The binder covers a stretch of beta sheet on an Actinomycetes cupin, where a hydrophobic patch lies among arginines and histidine-bearing loops. It is a 63-residue minibinder with three helices. All structures and effects described here come from computational prediction, and none has been confirmed by experiment.

Target sequence: MTDHPAVTQVDALAAELLAEAGTHHSRRASRTLVTGTSQRATLIALSEGAELAEHDSPPAATLFVVTGTVRLHTHDDGAILAAGQLTSVPSERHGLIALTDAAVLLTVALR

Starting binder: MSRESFLRNLQELINALEGLGSEEPKKIIKELEILKKNADKYSEEQRDKIYDKMFDKVFKQVF

This is the structural model for those sequences.
């Protein structure tokens, strides 16, 4: 536990969470970093090949790739994102697959 | 997974749902709390399967 609980070293946590994901049968793990009534930030680690299944979107969300490479896909399209890249999460049905071991930061506006 | 890892990982899934006010997230949180209370009743293989299932349920709500 740090003296400044609002400050997270995301790159170090991503590496730790990827190691943990590798021990899980699903090859996935998550850690919520920010909670509140107006927003949430969750770090998600996916070993290569692991997925978040297709479903309808929550309200506004962004996806930032901390490490590795992922593919964000919809019915008609797909985008490959690498470390350092950010996209809005589509409002239509979408899914995510890790093309390498990857960690992504999902932020969601609540309200 | 071990009992200790199971409790920690299910708590992280609860954390991902906190603040969502609709009925389905609330139901999933209750389910997760019951699973945590019963952690000693499951084998390591059962805990893995439970975590897989609950991860999908949670991330359908938040992603």

Each candidate is built on and compared with the baseline, meaning the best design so far.

## Candidate 1

The swaps are E12V, D48N, D52E and K60G. Binder Glu12 forms a salt bridge with target Arg31, while Asp48, Asp52 and, faintly, Lys60 meet target His25, Ser26 and His55, respectively. The predicted effect is strongly negative. No reliable pose emerges, perhaps because several polar contacts are disturbed together.

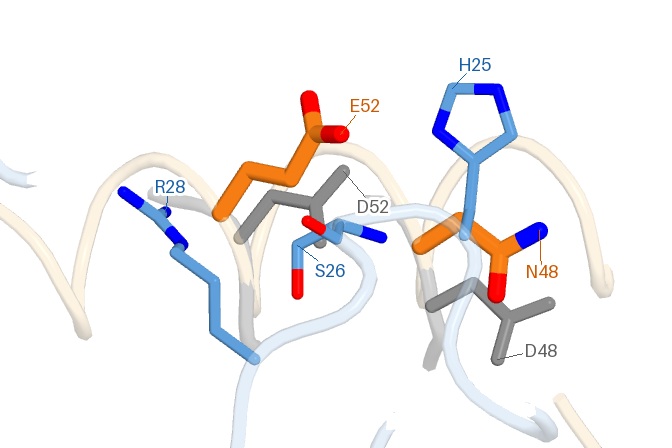
D52E and D48N, with old side chains gray, new ones orange, and target His25, Ser26 and Arg28 blue. Each close-up shows one of several predicted models, with close polar atoms joined by dashes; the discussion ignores those that don't recur across predictions.

## Candidate 2

N9V, N15D, L17A and V62I come together. Binder Asn9 hydrogen-bonds to target Glu20 and His24, Asn15 and Leu17 graze target Arg40, and Val62 brushes target Leu106.

The predicted effect is positive, and all four swaps enter the baseline. Val9 gives up the hydrogen bonds, but the Asp15 backbone bonds to target Arg40 and Ile62 rests against target Leu106. Isoleucine's extra carbon may fill that hydrophobic spot better, though its contribution is not isolated.

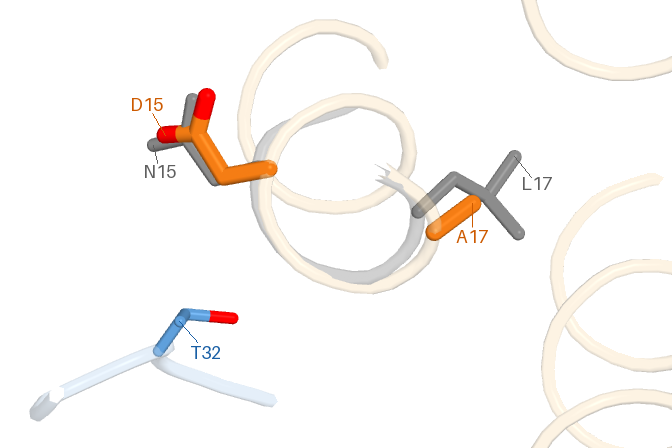
N15D and L17A near target Thr32.

## Candidate 3

This one combines R8H, E12T, Y51V and F55Y. Binder Arg8 pairs with target Glu20, and Glu12 lies along target Ser30 to Thr32. The Tyr51 ring meets target His24, and Phe55 covers target Arg28, Ala29 and Leu52. A strongly negative predicted effect follows, with no dependable placement. Disturbing both contact helices may remove too much support.

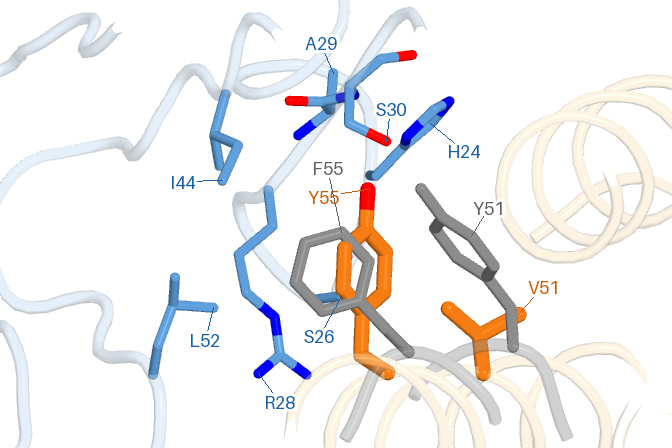
F55Y and Y51V beside target His24, Arg28, Ala29 and Leu52.

## Candidate 4

E12W and Q61K replace a glutamate that hydrogen-bonds to target Arg31 and Thr32 and a glutamine that skims target Pro59. In the prediction, the effect is strongly negative and the pose becomes uncertain. Trp12 is the likelier cause, since a bulky indole cannot accept hydrogen bonds as a carboxylate does.

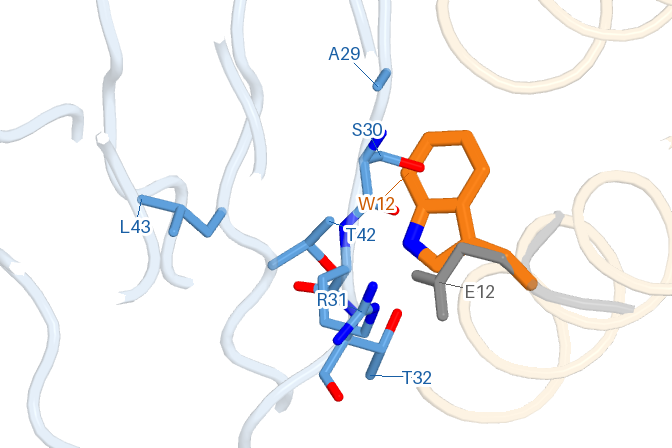
E12W laid onto the earlier design's pose, near target Ser30, Arg31 and Thr32.

## Candidate 5

Next are V9T, E18K, Q46E and I62P. Binder Val9 grazes the target and Gln46 has no steady contact, while the Glu18 backbone bonds to target Arg40 and Ile62 meets target Leu106.

Their predicted effect is strongly negative. Lys18 loses the backbone bond, Pro62 contacts target Pro58 instead, and binder Phe63 leaves target Gly95. Proline may distort the end of helix 3.

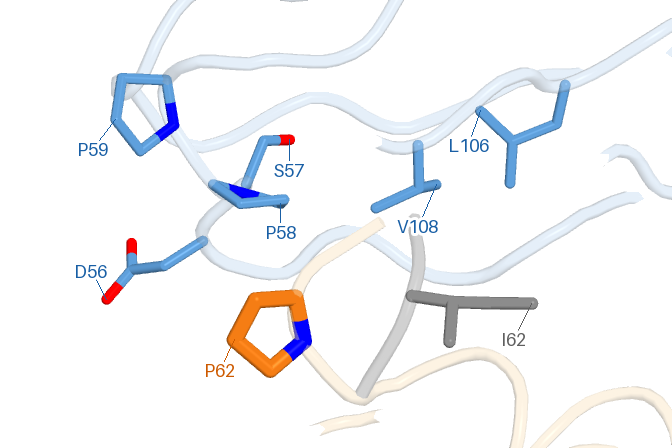
I62P among target Pro58, Leu106 and Val108.

## Candidate 6

The swaps are V9R, D15N, L20E and D40P. Binder Val9 and Leu20 make light contact, Asp40 makes none that lasts, and the Asp15 backbone bonds to target Arg40.

The net predicted effect is negative, although Arg9 and Glu20 of the binder form salt bridges with target Glu20 and Arg40, respectively. Position 15 loses its bond, and binder Tyr51 and Asp52 lose contacts with the target's His24 to Ser26 loop. Those losses may outweigh the new charge pairs.

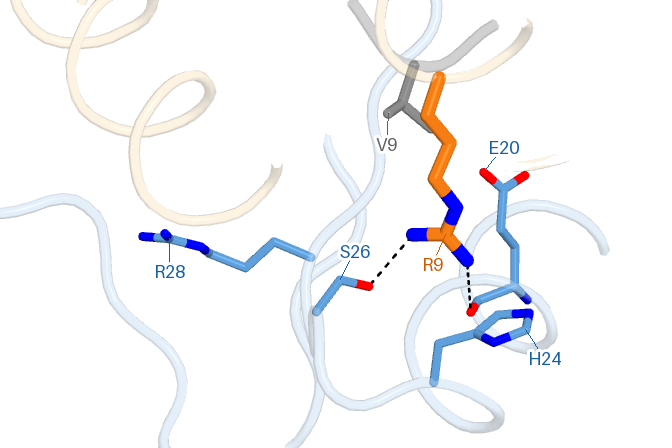
V9R beside target Glu20, His24 and Ser26.

## Candidate 7

Here the swaps are G21Q, D52I, K60E and F63H. Binder Gly21 has no regular partner, Asp52 bonds to target His25 and Ser26, and Lys60 meets target His55. Phe63 nestles among target Leu52, Val89, Leu96 and Leu106.

The predicted effect is heavily negative, leaving no trustworthy pose. Histidine is probably too polar for that pocket, and isoleucine cannot supply aspartate's side-chain hydrogen bonds.

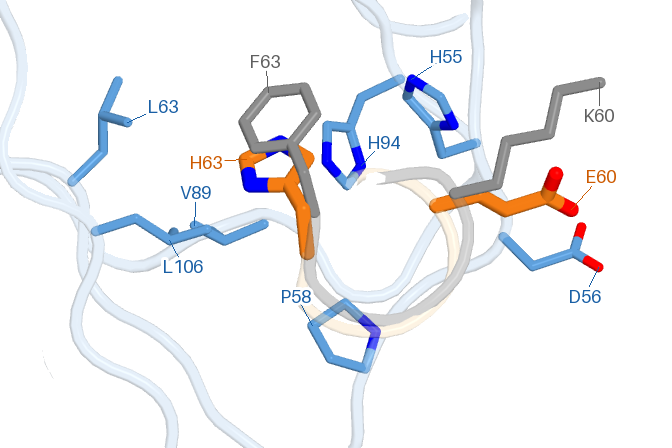
F63H and K60E with target His55, Val89, His94 and Leu106.

## Candidate 8

V9H and Y51N alter two neighbors of target His24, which Val9 brushes and Tyr51 leans against. The predicted effect comes out negative. His9 gains hydrogen bonds to target Glu20 and His24, but Asn51 holds no steady contact, suggesting that the tyrosine's reach matters more than the added bonds.

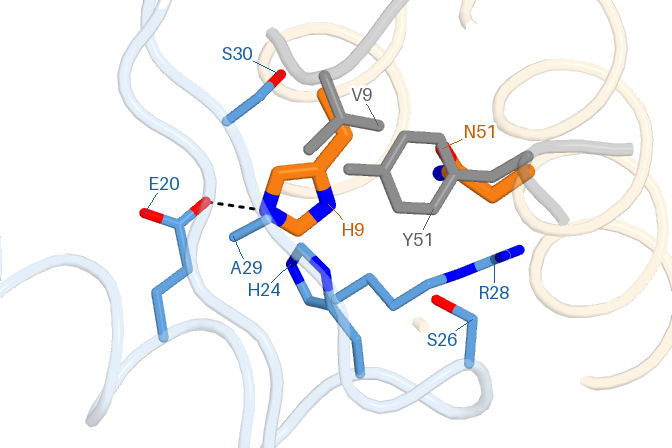
V9H and Y51N near target Glu20, His24 and Arg28.

## Candidate 9

L20F and G21P change the loop after helix 1, while I34E and L35R change helix 2. Of the old residues, only Leu20 reaches the target, lightly, at Leu110.

With a positive predicted effect, this becomes the baseline. Phe20 settles on target Val108 and Leu110, Pro21 grazes the latter, and the helix 2 pair stays out of contact. The larger ring plausibly covers more hydrophobic surface, and proline may stiffen the loop.

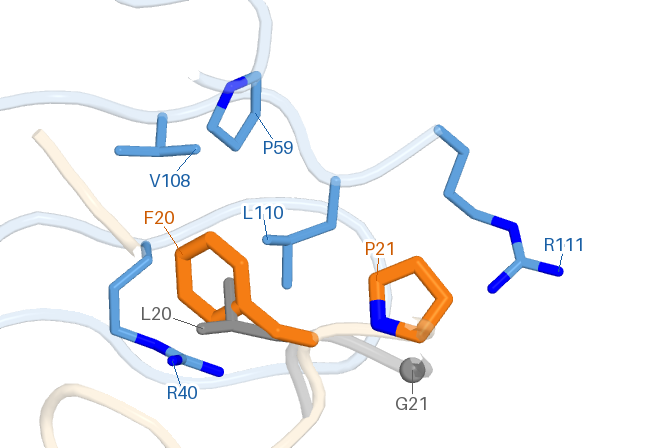
L20F and G21P by target Arg40, Val108 and Leu110.

## Candidate 10

This candidate carries R8V, E18W, D52G and F55L. Binder Arg8 pairs with target Glu20, the Glu18 backbone with target Arg40, and Asp52 with target His25 and Ser26. Phe55 spans target Arg28, Ala29 and Leu52.

Together they have a negative predicted effect. Trp18 and Gly52 keep the bonds made by their backbones, but the salt bridge and aspartate's side-chain bonds disappear, and Leu55 reaches only target Arg28. The smaller side chains probably explain the decline.

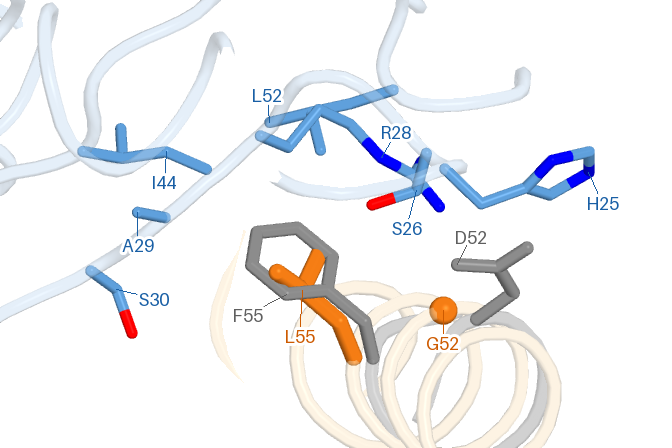
F55L and D52G with target His25, Ser26, Arg28 and Leu52.

## Candidate 11

E12K and F59K introduce two lysines. Binder Glu12 pairs with target Arg31, and Phe59 lies across target Ser30, Thr42, Ile44 and Leu52. The predicted effect is strongly negative, and the binder cannot be placed reliably. Repulsion from target Arg31 and burial of a charge against the sheet are both plausible causes.

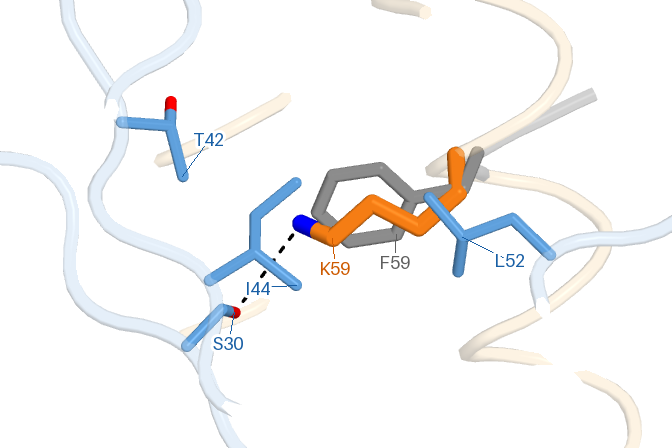
F59K over target Ser30, Thr42, Ile44 and Leu52.

## Candidate 12

The swaps are F20M, I28V, E44D and I62V. Binder Phe20 covers target Val108 and Leu110, Ile62 meets target Leu106, and the other two lie off the interface. The effect is predicted to be negative. Met20 and Val62 manage only glancing contacts, which suggests that both sites reward hydrophobic bulk.

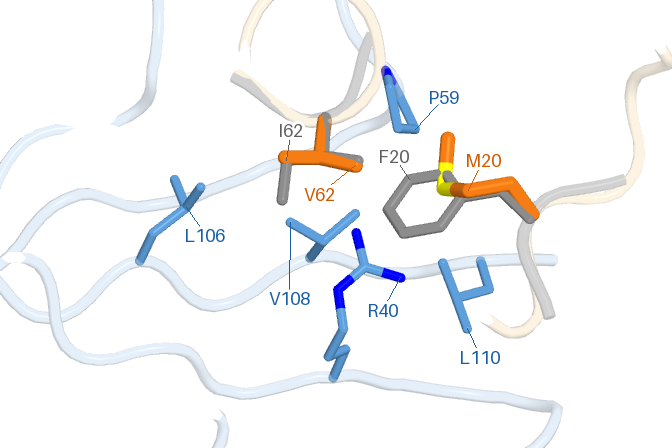
F20M and I62V near target Leu106, Val108 and Leu110.

## Candidate 13

V9Y, F20V, F59Y and K60Q arrive together. Binder Val9 skims target Glu20 and His24, both phenylalanines sit on the patches just described, and Lys60 meets target His55.

A large negative effect is predicted. Tyr9 gains packing and Gln60 preserves its contacts, but Val20 loses target Val108 and Leu110. Tyr59 keeps its packing and bonds to target Ser30. The loss at position 20 is a likely cause, though burying a hydroxyl at 59 could also cost.

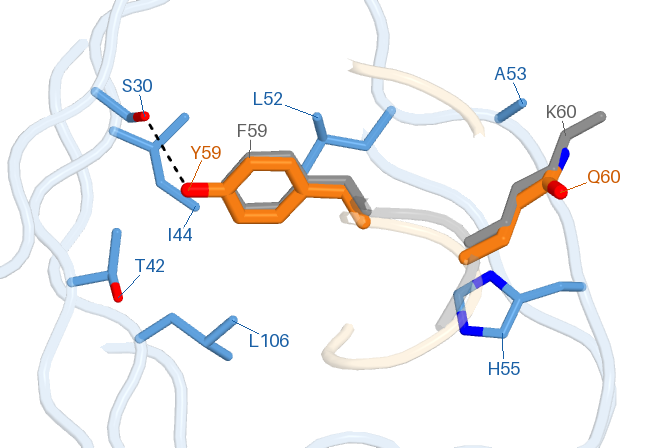
F59Y and K60Q beside target Ser30, Ile44, Leu52 and His55.

## Candidate 14

D52N and F59L change the aspartate bonded to target His25 and Ser26 and the ring spanning target Ser30, Thr42, Ile44 and Leu52. Their predicted effect is negative. Asn52 loses those bonds and uses its side chain on target Arg28, Leu59 retains only target Leu52, and binder Lys60 loses its bond to target His55. Even related side chains seem unable to reproduce the fit.

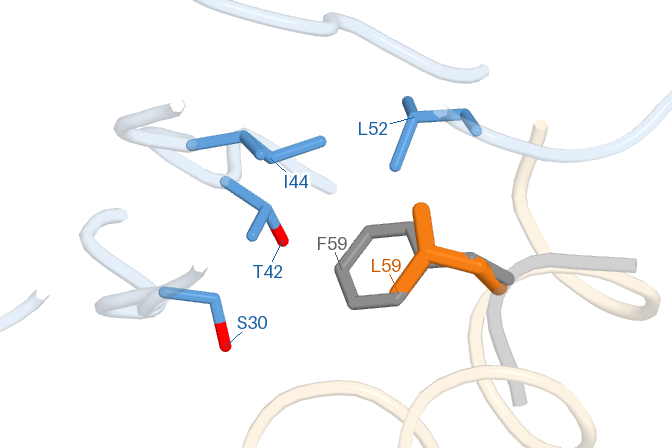
F59L with target Ser30, Thr42, Ile44 and Leu52.

## Candidate 15

I29V and K36M both fall in helix 2, where neither old residue steadily touches the target. The predicted effect is positive, so both join the baseline. The new residues also lack steady contacts, leaving the gain unexplained by the interface. A change in the binder's own packing is one possibility.

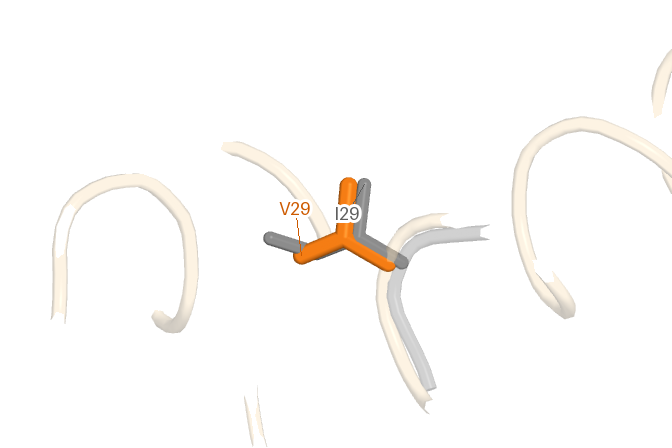
I29V, with no target residue close enough to draw.

## Candidate 16

The swaps are V9L, A17L, F55W and F63V. Binder Val9 and Ala17 make light contact, Phe55 covers target Arg28, Ala29 and Leu52, and Phe63 fills the hydrophobic pocket.

The prediction shows a strongly negative effect. Leu9 gains packing on target His24, and Trp55 trades target Ala29 and Leu52 for Ile44. Val63 keeps its backbone bond to target His94 but packs only against Leu52 and Leu106 there, so an underfilled pocket probably contributes.

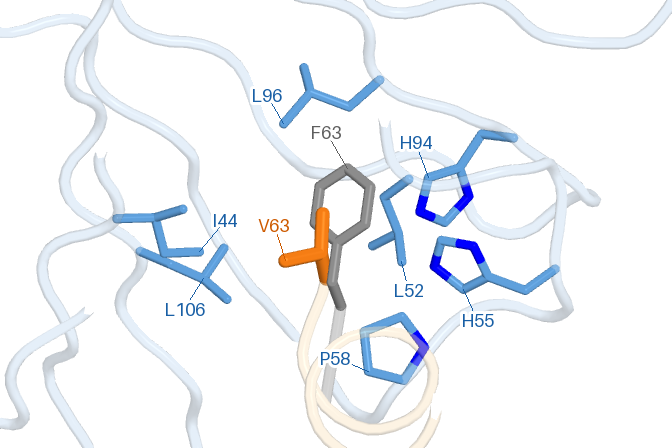
F63V among target Leu52, His94, Leu96 and Leu106.

## Candidate 17

This set is L13H, A16K, Y51Q and Q61F. Binder Leu13 and Gln61 graze the target, the Ala16 backbone bonds to target Thr32 and Arg40, and Tyr51 leans on target His24.

The predicted effect is strongly negative. Lys16 reaches target Ser30 and Thr42 but loses the Thr32 bond, Gln51 makes only faint contact, and binder Phe63 loses target Leu63 and Val89. A long side chain at position 16 may nudge the whole binder out of place.

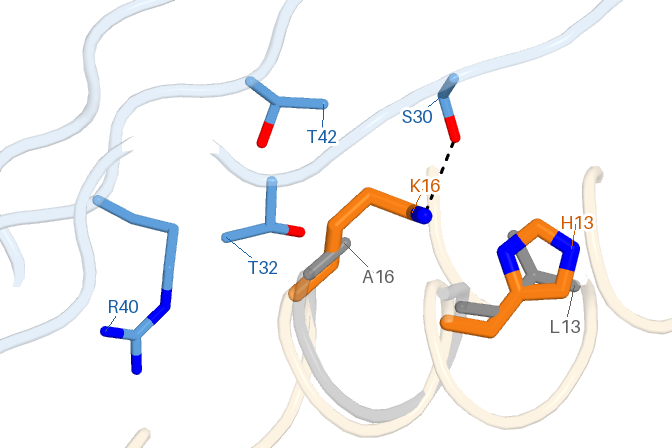
A16K and L13H near target Ser30, Thr32, Arg40 and Thr42.

## What the predictions favor

Candidate 15 is the best design, with a large positive predicted effect relative to the start. It carries N9V, N15D, L17A, L20F, G21P, I29V, I34E, L35R, K36M and V62I.

Final binder: MSRESFLRVLQELIDAAEGFPSEEPKKIVKELEERMKNADKYSEEQRDKIYDKMFDKVFKQIF

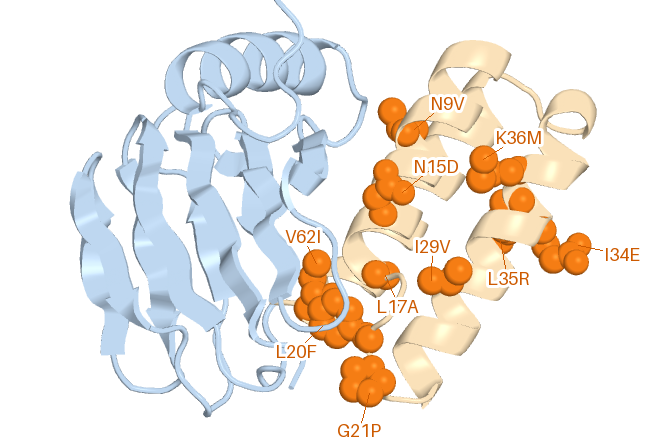
The final complex, with the target pale blue, the binder pale orange, and side chains that differ from the start as orange spheres.

Because swaps always come in groups, preferences at single positions are inferences. The predictions favor a hydrophobic face along helix 3, with binder Phe55 and Phe59 on the sheet and the terminal Phe63 in the pocket around target Leu52, Val89 and Leu96. Binder Ile62 and Phe20 extend that coverage over target Leu106, Val108 and Leu110.

Around this core, they favor binder Glu12 opposite target Arg31, Asp52 bonded to target His25 and Ser26, and the Tyr51 ring against target His24. A small residue at binder position 16 appears to suit the backbone's approach to target Thr32 and Arg40.

The changes to avoid, by these predictions, are shrinking the interface rings or making them polar, replacing the acids at binder positions 12 and 52, putting proline at 62, and adding peripheral polar contacts at the expense of established ones.